The target is a DUF86 domain-containing protein from Brevundimonas.

Target sequence: MPLLSERDDDLALLDVMIEALDKVARYTAEVTADQFLASTLVQDAVALNFLVVGECANQLSNDAKMQAGDAPWPRIISLRNRIAHGYQFVDRLTIFGLAIEDADVLRATLGALRTELEAN

Starting minibinder sequence: SAKDRAFREAVRIAGKVQDEEDELGSPRKRAKLLRDAKDRFEEVVEVYEDEGGSEEALEYLRSAVDSLAEMAEAEEEAQ

Co-folded model of the target and the binder:
Amino acid sequence: MPLLSERDDDLALLDVMIEALDKVARYTAEVTADQFLASTLVQDAVALNFLVVGECANQLSNDAKMQAGDAPWPRIISLRNRIAHGYQFVDRLTIFGLAIEDADVLRATLGALRTELEAN
Amino acid sequence: SAKDRAFREAVRIAGKVQDEEDELGSPRKRAKLLRDAKDRFEEVVEVYEDEGGSEEALEYLRSAVDSLAEMAEAEEEAQ
Repeated sequence: MPLLSERDDDLALLDVMIEALDKVARYTAEVTADQFLASTLVQDAVALNFLVVGECANQLSNDAKMQAGDAPWPRIISLRNRIAHGYQFVDRLTIFGLAIEDADVLRATLGALRTELEAN
Repeated sequence: SAKDRAFREAVRIAGKVQDEEDELGSPRKRAKLLRDAKDRFEEVVEVYEDEGGSEEALEYLRSAVDSLAEMAEAEEEAQ
């Protein structure tokens, strides 16, 4: 059973991640691929939200990550590393694809994890 | 452009946080990196504001920057 401070830290990290993913999904739902490619502001906003998600994932306890073993933790962290270490080389359509295809699924997975952690 | 270089530099600074996590680094060093990155991102936000960028996209960018500040505060409290 995790310590109360560890659980509270994990819950706070999950809240940040869920909010960031919700914003990515909602904002990109109204944007076409062409519009995304035309706006460095939108690209930067989405990329920074993914960076935050990946950094939070790095800080989550191993117990929390094990409970959501279905979540693609290595991919989330790898995206964060790519953005942090070589943003100019990251394919913008790859970022867009993650935003429109994966953000909602990941948000739902993390929401379920949050509910599990909160109940214990 | 200058804001593209600033954004790339800010993400590079934020990227160093994991390096400090894997060694004898400290919450203080990670907090400083997060604050430095946040300050650089705020400069980028100001440039986009001056250019008249979409208010919705600006809000999403600001929200992510605020999250970095919250993470820096959490690292400082771990001291």

All structures and binding outcomes described here are computed predictions, not measurements.

Problem: With the starting design as the reference, what does A14L+V17I+Y60F+L61E do in the binder's first and third helices?

Solution: The variant is predicted to bind far worse, with no reliable pose. In the reference, the binder's Leu61 packs against the target's Leu41, Ala45 and Leu48, a greasy patch that probably suits glutamate poorly. Binder Tyr60 rests on target Lys23 and Tyr27, the backbone of Ala14 hydrogen-bonds to target Arg80, and Val17 only grazes target Glu55. L61E is a plausible cause, but it is not tested alone.

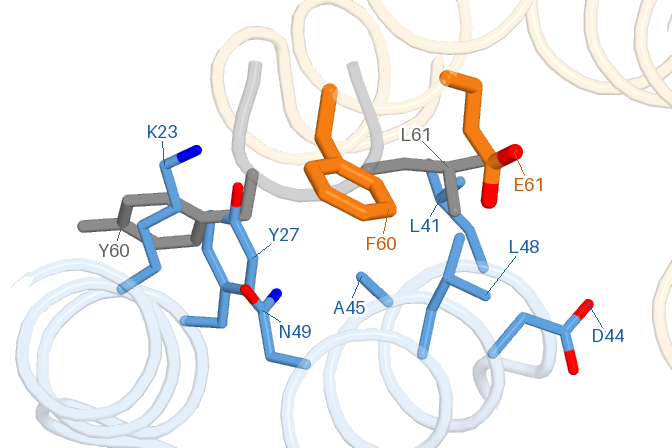
Y60F and L61E near target Lys23, Tyr27, Leu41, Ala45 and Leu48, with old side chains gray, new ones orange and target residues blue. Dashes in these pictures mark polar contacts in a single prediction; a bond that most other predictions lack is treated as absent in the text.

Problem: How does R12K+S63D, also in the first and third helices, compare with the reference?

Solution: Predicted affinity is higher, and this variant becomes the reference. The binder's Ser63 hydrogen-bonds to target Lys23, whereas Asp63 forms a salt bridge with that lysine and also packs against and hydrogen-bonds to target Tyr27. Binder position 12 hardly touches target Ala84 as either arginine or lysine. Elsewhere, binder Asp19 gains a hydrogen bond to target His85, while Tyr48 loses some contact. The new charge pair is the likeliest explanation, though the edits are not separated.

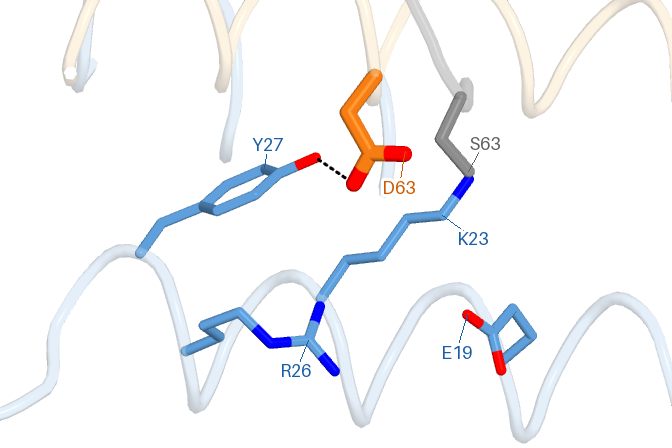
S63D with target Glu19, Lys23, Arg26 and Tyr27.

Problem: What happens when Y60Q puts an amide in place of a ring on the binder's third helix?

Solution: The variant is expected to be a much weaker binder. In the reference, binder Tyr60 packs on target Tyr27 and hydrogen-bonds to it through the backbone. The variant adopts a different pose, with Gln60 against target Leu37 and Phe89. Glutamine lacks tyrosine's broad, flat surface, which suggests that the contact between rings helps hold the binder in place.

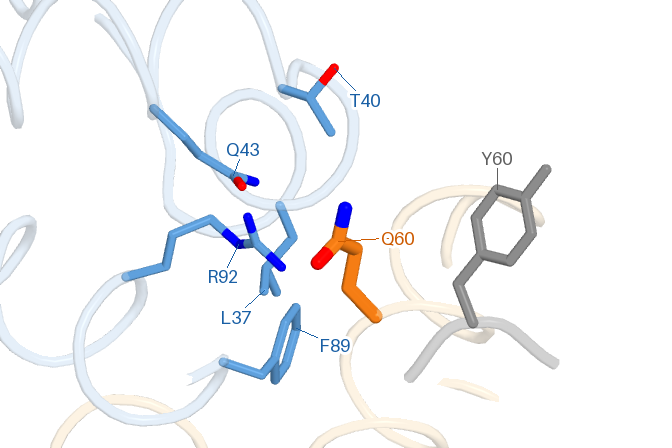
Y60Q with target Leu37, Thr40, Gln43, Phe89 and Arg92, the old binder laid onto the new pose.

Problem: How does the binder fare with L61M+V65Q in its third helix?

Solution: Predicted affinity falls sharply, and no dependable pose emerges. In the reference, binder Leu61 sits against target Leu41, Asp44 and Ala45, while Val65 only brushes target Leu48. Methionine is hydrophobic but longer and more flexible than leucine, and glutamine makes position 65 polar. Either change could disturb the packing.

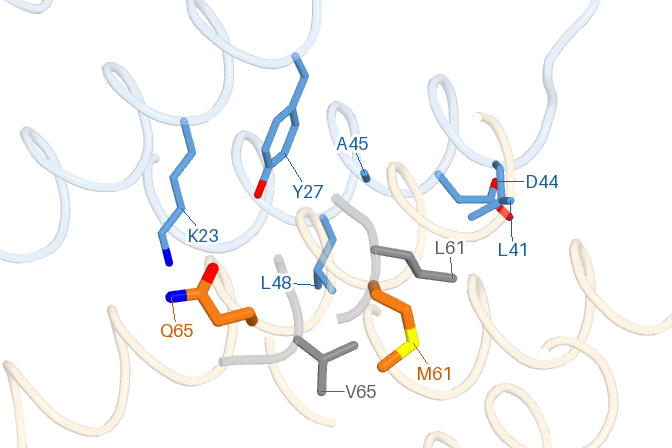
L61M and V65Q near target Leu41, Asp44, Ala45 and Leu48, the variant laid onto the earlier design's pose.

Problem: What comes of E21M+A64E+D66S+E75Y, with one edit in the first helix and the rest in the third?

Solution: This variant is predicted to bind much worse and finds no convincing pose. The binder's Ala64 fits against target Ala45 and Leu48, where a larger, charged glutamate is probably hard to accommodate. Of the other binder residues replaced, Glu75 hydrogen-bonds to target Gln59, Asp66 scarcely reaches target Lys23, and Glu21 has no steady contact. Suspicion falls on A64E, without proof.

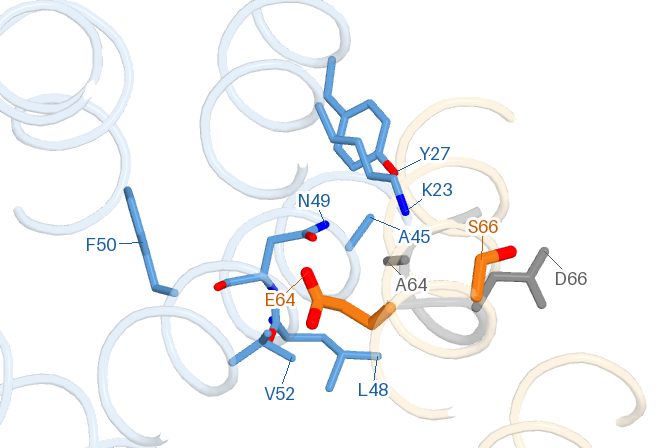
A64E and D66S near target Lys23, Tyr27, Ala45 and Leu48, the variant laid onto the earlier design's pose.

Problem: What is the effect of D63E+A64V, which slightly enlarges neighboring side chains on the third helix?

Solution: A far weaker binder is expected. In the reference, binder Asp63 engages target Lys23 and Tyr27, and Ala64 lies against target Ala45 and Leu48. The variant sits differently, with both new residues on target Phe89 and Val64 also on target Val90. Glutamate keeps the charge but changes its reach, and valine adds a branch near the backbone, so either may spoil a close fit.

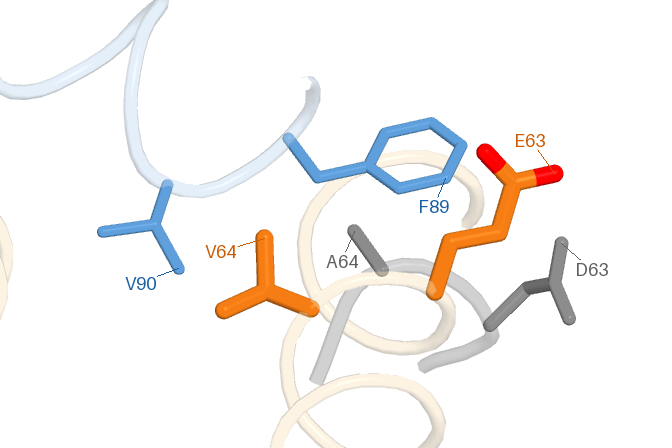
D63E and A64V with target Phe89 and Val90, the old binder laid onto the new pose.

Problem: How does M71I, a hydrophobic swap farther along the third helix, affect the design?

Solution: Predicted affinity is much lower. The binder's Met71 packs on target Glu55 and Cys56. Ile71 keeps Cys56 but exchanges Glu55 for target Val16 and Val52. Elsewhere, binder Asp19 loses its hydrogen bond to target His85, and binder Glu70 trades a salt bridge with target Lys23 for a position near the like-charged target Glu19. The shorter, branched side chain may shift how the binder sits, though the contacts do not fully explain so large a drop.

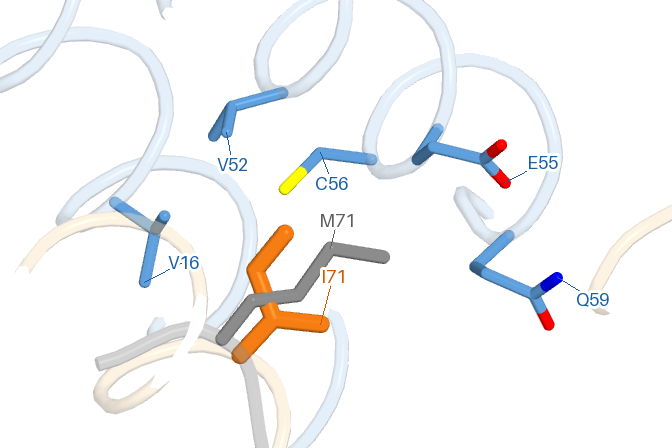
M71I with target Val16, Val52, Glu55 and Cys56.

Problem: What does A74Y do near the end of the third helix?

Solution: The variant is predicted to bind better and takes over as the reference. Binder Ala74 touches only target Ala12, while Tyr74 spreads across target Asp9, Ala12 and Leu13. The ring apparently covers surface that a methyl group cannot reach. Binder Glu70 again loses its salt bridge and approaches target Glu19, so that shift alone need not be decisive.

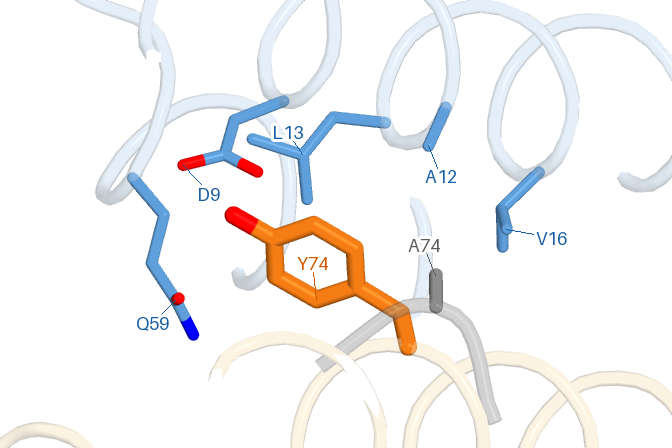
A74Y with target Asp9, Ala12 and Leu13.

Problem: How does the design respond to L61F, which adds a ring earlier in the same helix?

Solution: It is expected to be a far weaker binder. Binder Phe61 touches the same target residues as leucine does: Leu41, Asp44 and Ala45. Some contacts appear elsewhere, but binder Val11 leaves target Ile83 and binder Tyr48 loses its hydrogen bond to target Thr40. The bulkier ring may displace its surroundings, although these modest changes account poorly for the size of the loss.

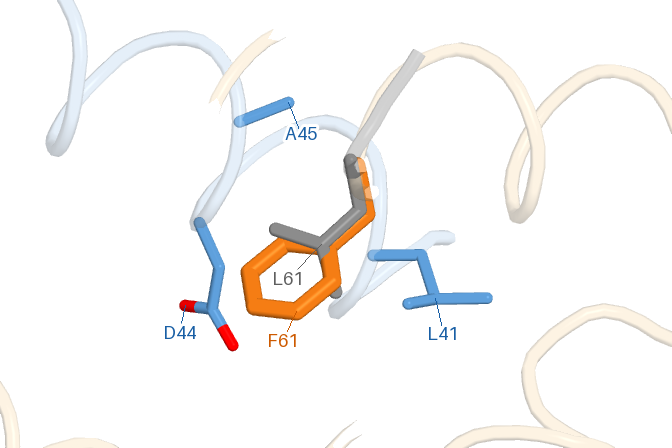
L61F with target Leu41, Asp44 and Ala45.

Problem: What follows from R8S+S54N+A57S+E75Y, spread over the first helix, a loop and the third helix?

Solution: Predicted affinity rises, making this the new reference. Binder Tyr75 packs on target Gln59 where glutamate made a hydrogen bond. Ser57 keeps alanine's contact with target Leu41, and position 54 only skims that leucine before and after. Binder Ser8 gives up most of arginine's contact with target Tyr87 and Gln88. The contacts single out no cause, but the earlier presence of E75Y in a poorly ranked variant shows why edits cannot be judged by their company.

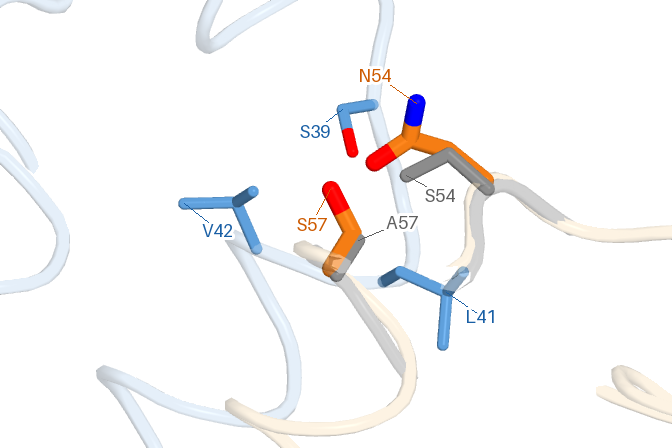
A57S and S54N with target Ser39, Leu41 and Val42.

Problem: What does S67V change in the middle of the third helix?

Solution: The variant is predicted to bind far worse. Binder Ser67 hydrogen-bonds to target Lys23 and Asn49 while packing on target Val52. Valine retains only the packing. It probably leaves those polar groups without a partner and places a hydrophobic branch beside them.

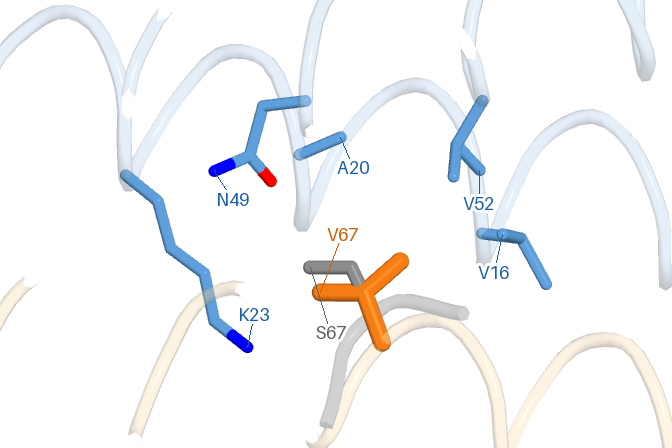
S67V with target Lys23, Asn49 and Val52.

Problem: And what about S67A at the same position?

Solution: Predicted affinity is lower, though the drop is smaller than with valine. Binder Ala67 also keeps target Val52 and loses the hydrogen bonds, while binder Leu68 gains contact with target Leu48. Together, these variants suggest that the serine hydroxyl matters and that extra bulk carries a further cost.

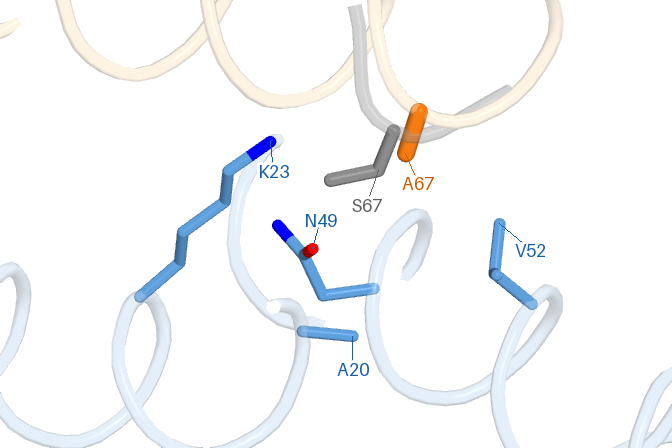
S67A with target Lys23, Asn49 and Val52.

Problem: How does F7Y+K12E+D19Q+Y48E play out in the first and second helices?

Solution: A much weaker binder is expected. Binder Gln19 loses aspartate's salt bridge to target Arg80 and hydrogen bond to target His85. Glu48 still touches target Leu41 but lacks tyrosine's hydrogen bonds to target Thr40 and Asp44, and it may repel that aspartate. Binder Tyr7 gains a hydrogen bond to Asp44 but leaves target Tyr87, and position 12 loses its faint contact. Binder Val11 also comes off target Leu51 and Ile83. The losses are too widespread to assign to one edit.

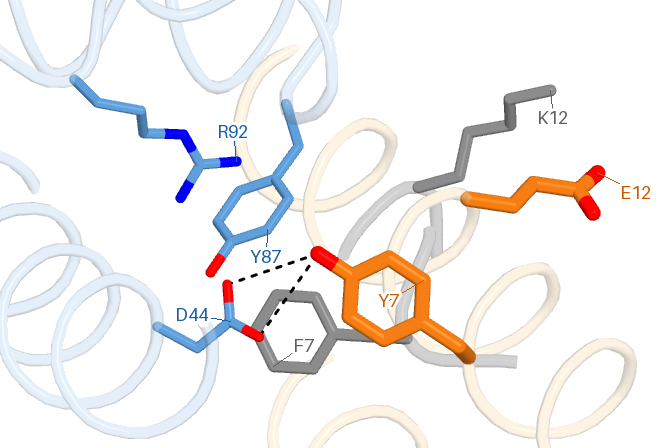
F7Y and K12E with target Asp44, Tyr87 and Arg92, the old binder laid onto the new pose.

Problem: What is the result of R30F+L68A in the second and third helices?

Solution: Predicted affinity drops steeply, and no trustworthy pose is found. In the reference, binder Arg30 and Leu68 make only glancing contact with target Gln59 and Val52, respectively, so direct contacts do not explain this. The edits may instead disturb how the binder's own helices pack.

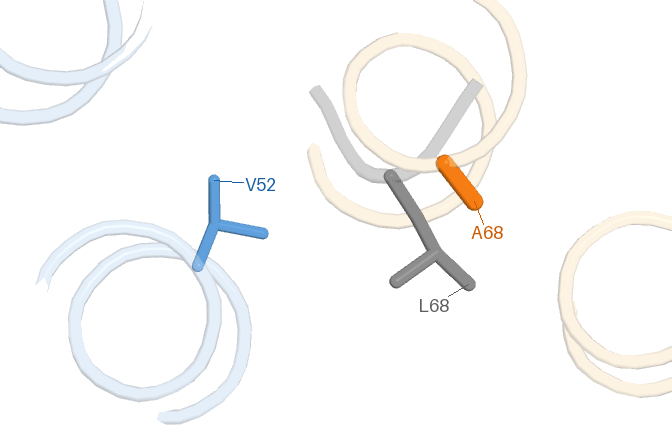
L68A near target Val52, the variant laid onto the earlier design's pose.

Problem: What does adding a methyl group with G15A do in the first helix?

Solution: Predicted affinity is essentially unchanged, and the reference keeps glycine. Binder position 15 hydrogen-bonds to target Arg80 through its backbone, which alanine does equally well. The methyl seems to fit without adding anything useful.

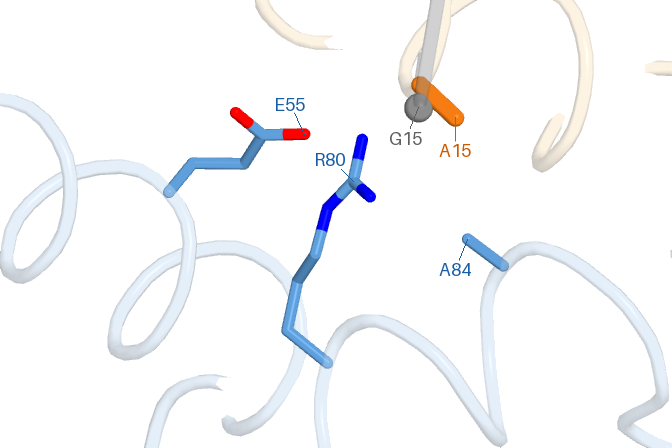
G15A with target Glu55, Arg80 and Ala84.

Problem: How does Y48F+Y60E+Y75S+Q79E, which replaces three binder tyrosines and the terminal residue, compare with the reference?

Solution: It is predicted to bind much worse, with no credible pose. Phe48 lacks the hydroxyl available for hydrogen bonds to target Thr40 and Asp44. Glu60 and Ser75 remove the rings that rest on target Tyr27 and Gln59, while binder Gln79 has no steady contact to lose. The result agrees with Y60Q but does not isolate any edit.

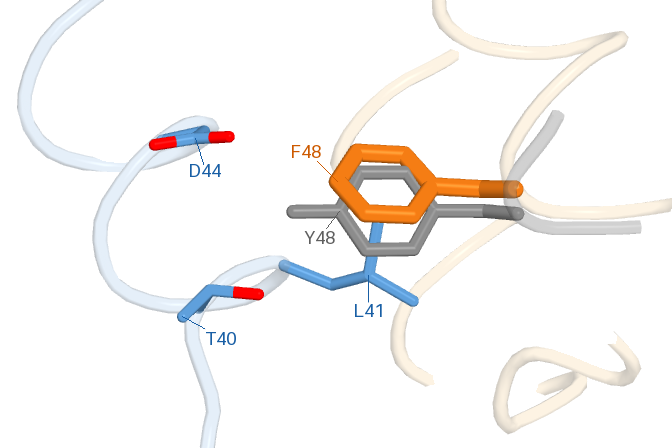
Y48F with target Thr40, Leu41 and Asp44.

The best design carries R8S+R12K+S54N+A57S+S63D+A74Y+E75Y. It is expected to be a far stronger binder than the starting design, and its interface is predicted with confidence.

Final sequence: SAKDRAFSEAVKIAGKVQDEEDELGSPRKRAKLLRDAKDRFEEVVEVYEDEGGNEESLEYLRDAVDSLAEMAEYYEEAQ

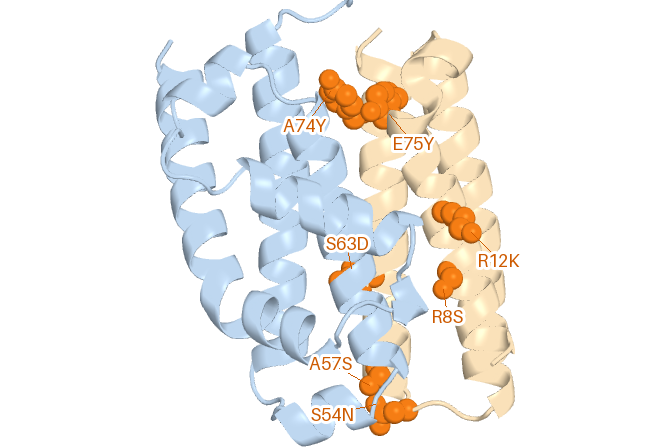
The final complex, with the target pale blue, the binder pale orange and side chains that differ from the start as orange spheres.

The predictions favor a binder whose third helix fits this target closely. Single edits support tyrosine at binder position 60 against target Tyr27, leucine at 61 on target Leu41 and Ala45, and serine at 67 to hydrogen-bond with target Lys23 and Asn49. They also support methionine at 71 on target Glu55 and Cys56, and tyrosine at 74 over target Asp9, Ala12 and Leu13.

Combined edits point less firmly to binder Asp63, which pairs with target Lys23 and Arg26 in the final design, and to a small Ala64. The same holds for binder Asp19 opposite target Arg80 and His85, and Tyr48 beside target Thr40 and Asp44. Binder Phe7 and Val11 add hydrophobic packing, and position 15 accepts glycine or alanine.

The predictions disfavor swapping the ring at binder position 60 for a flexible polar chain, placing a ring at 61, removing the hydroxyl at 67, or putting isoleucine at 71. Charge at 61 and bulk at 64 also look risky. Added size is favored most clearly at 74, near the edge of the interface, while the center appears to need an exact match of shape and polarity.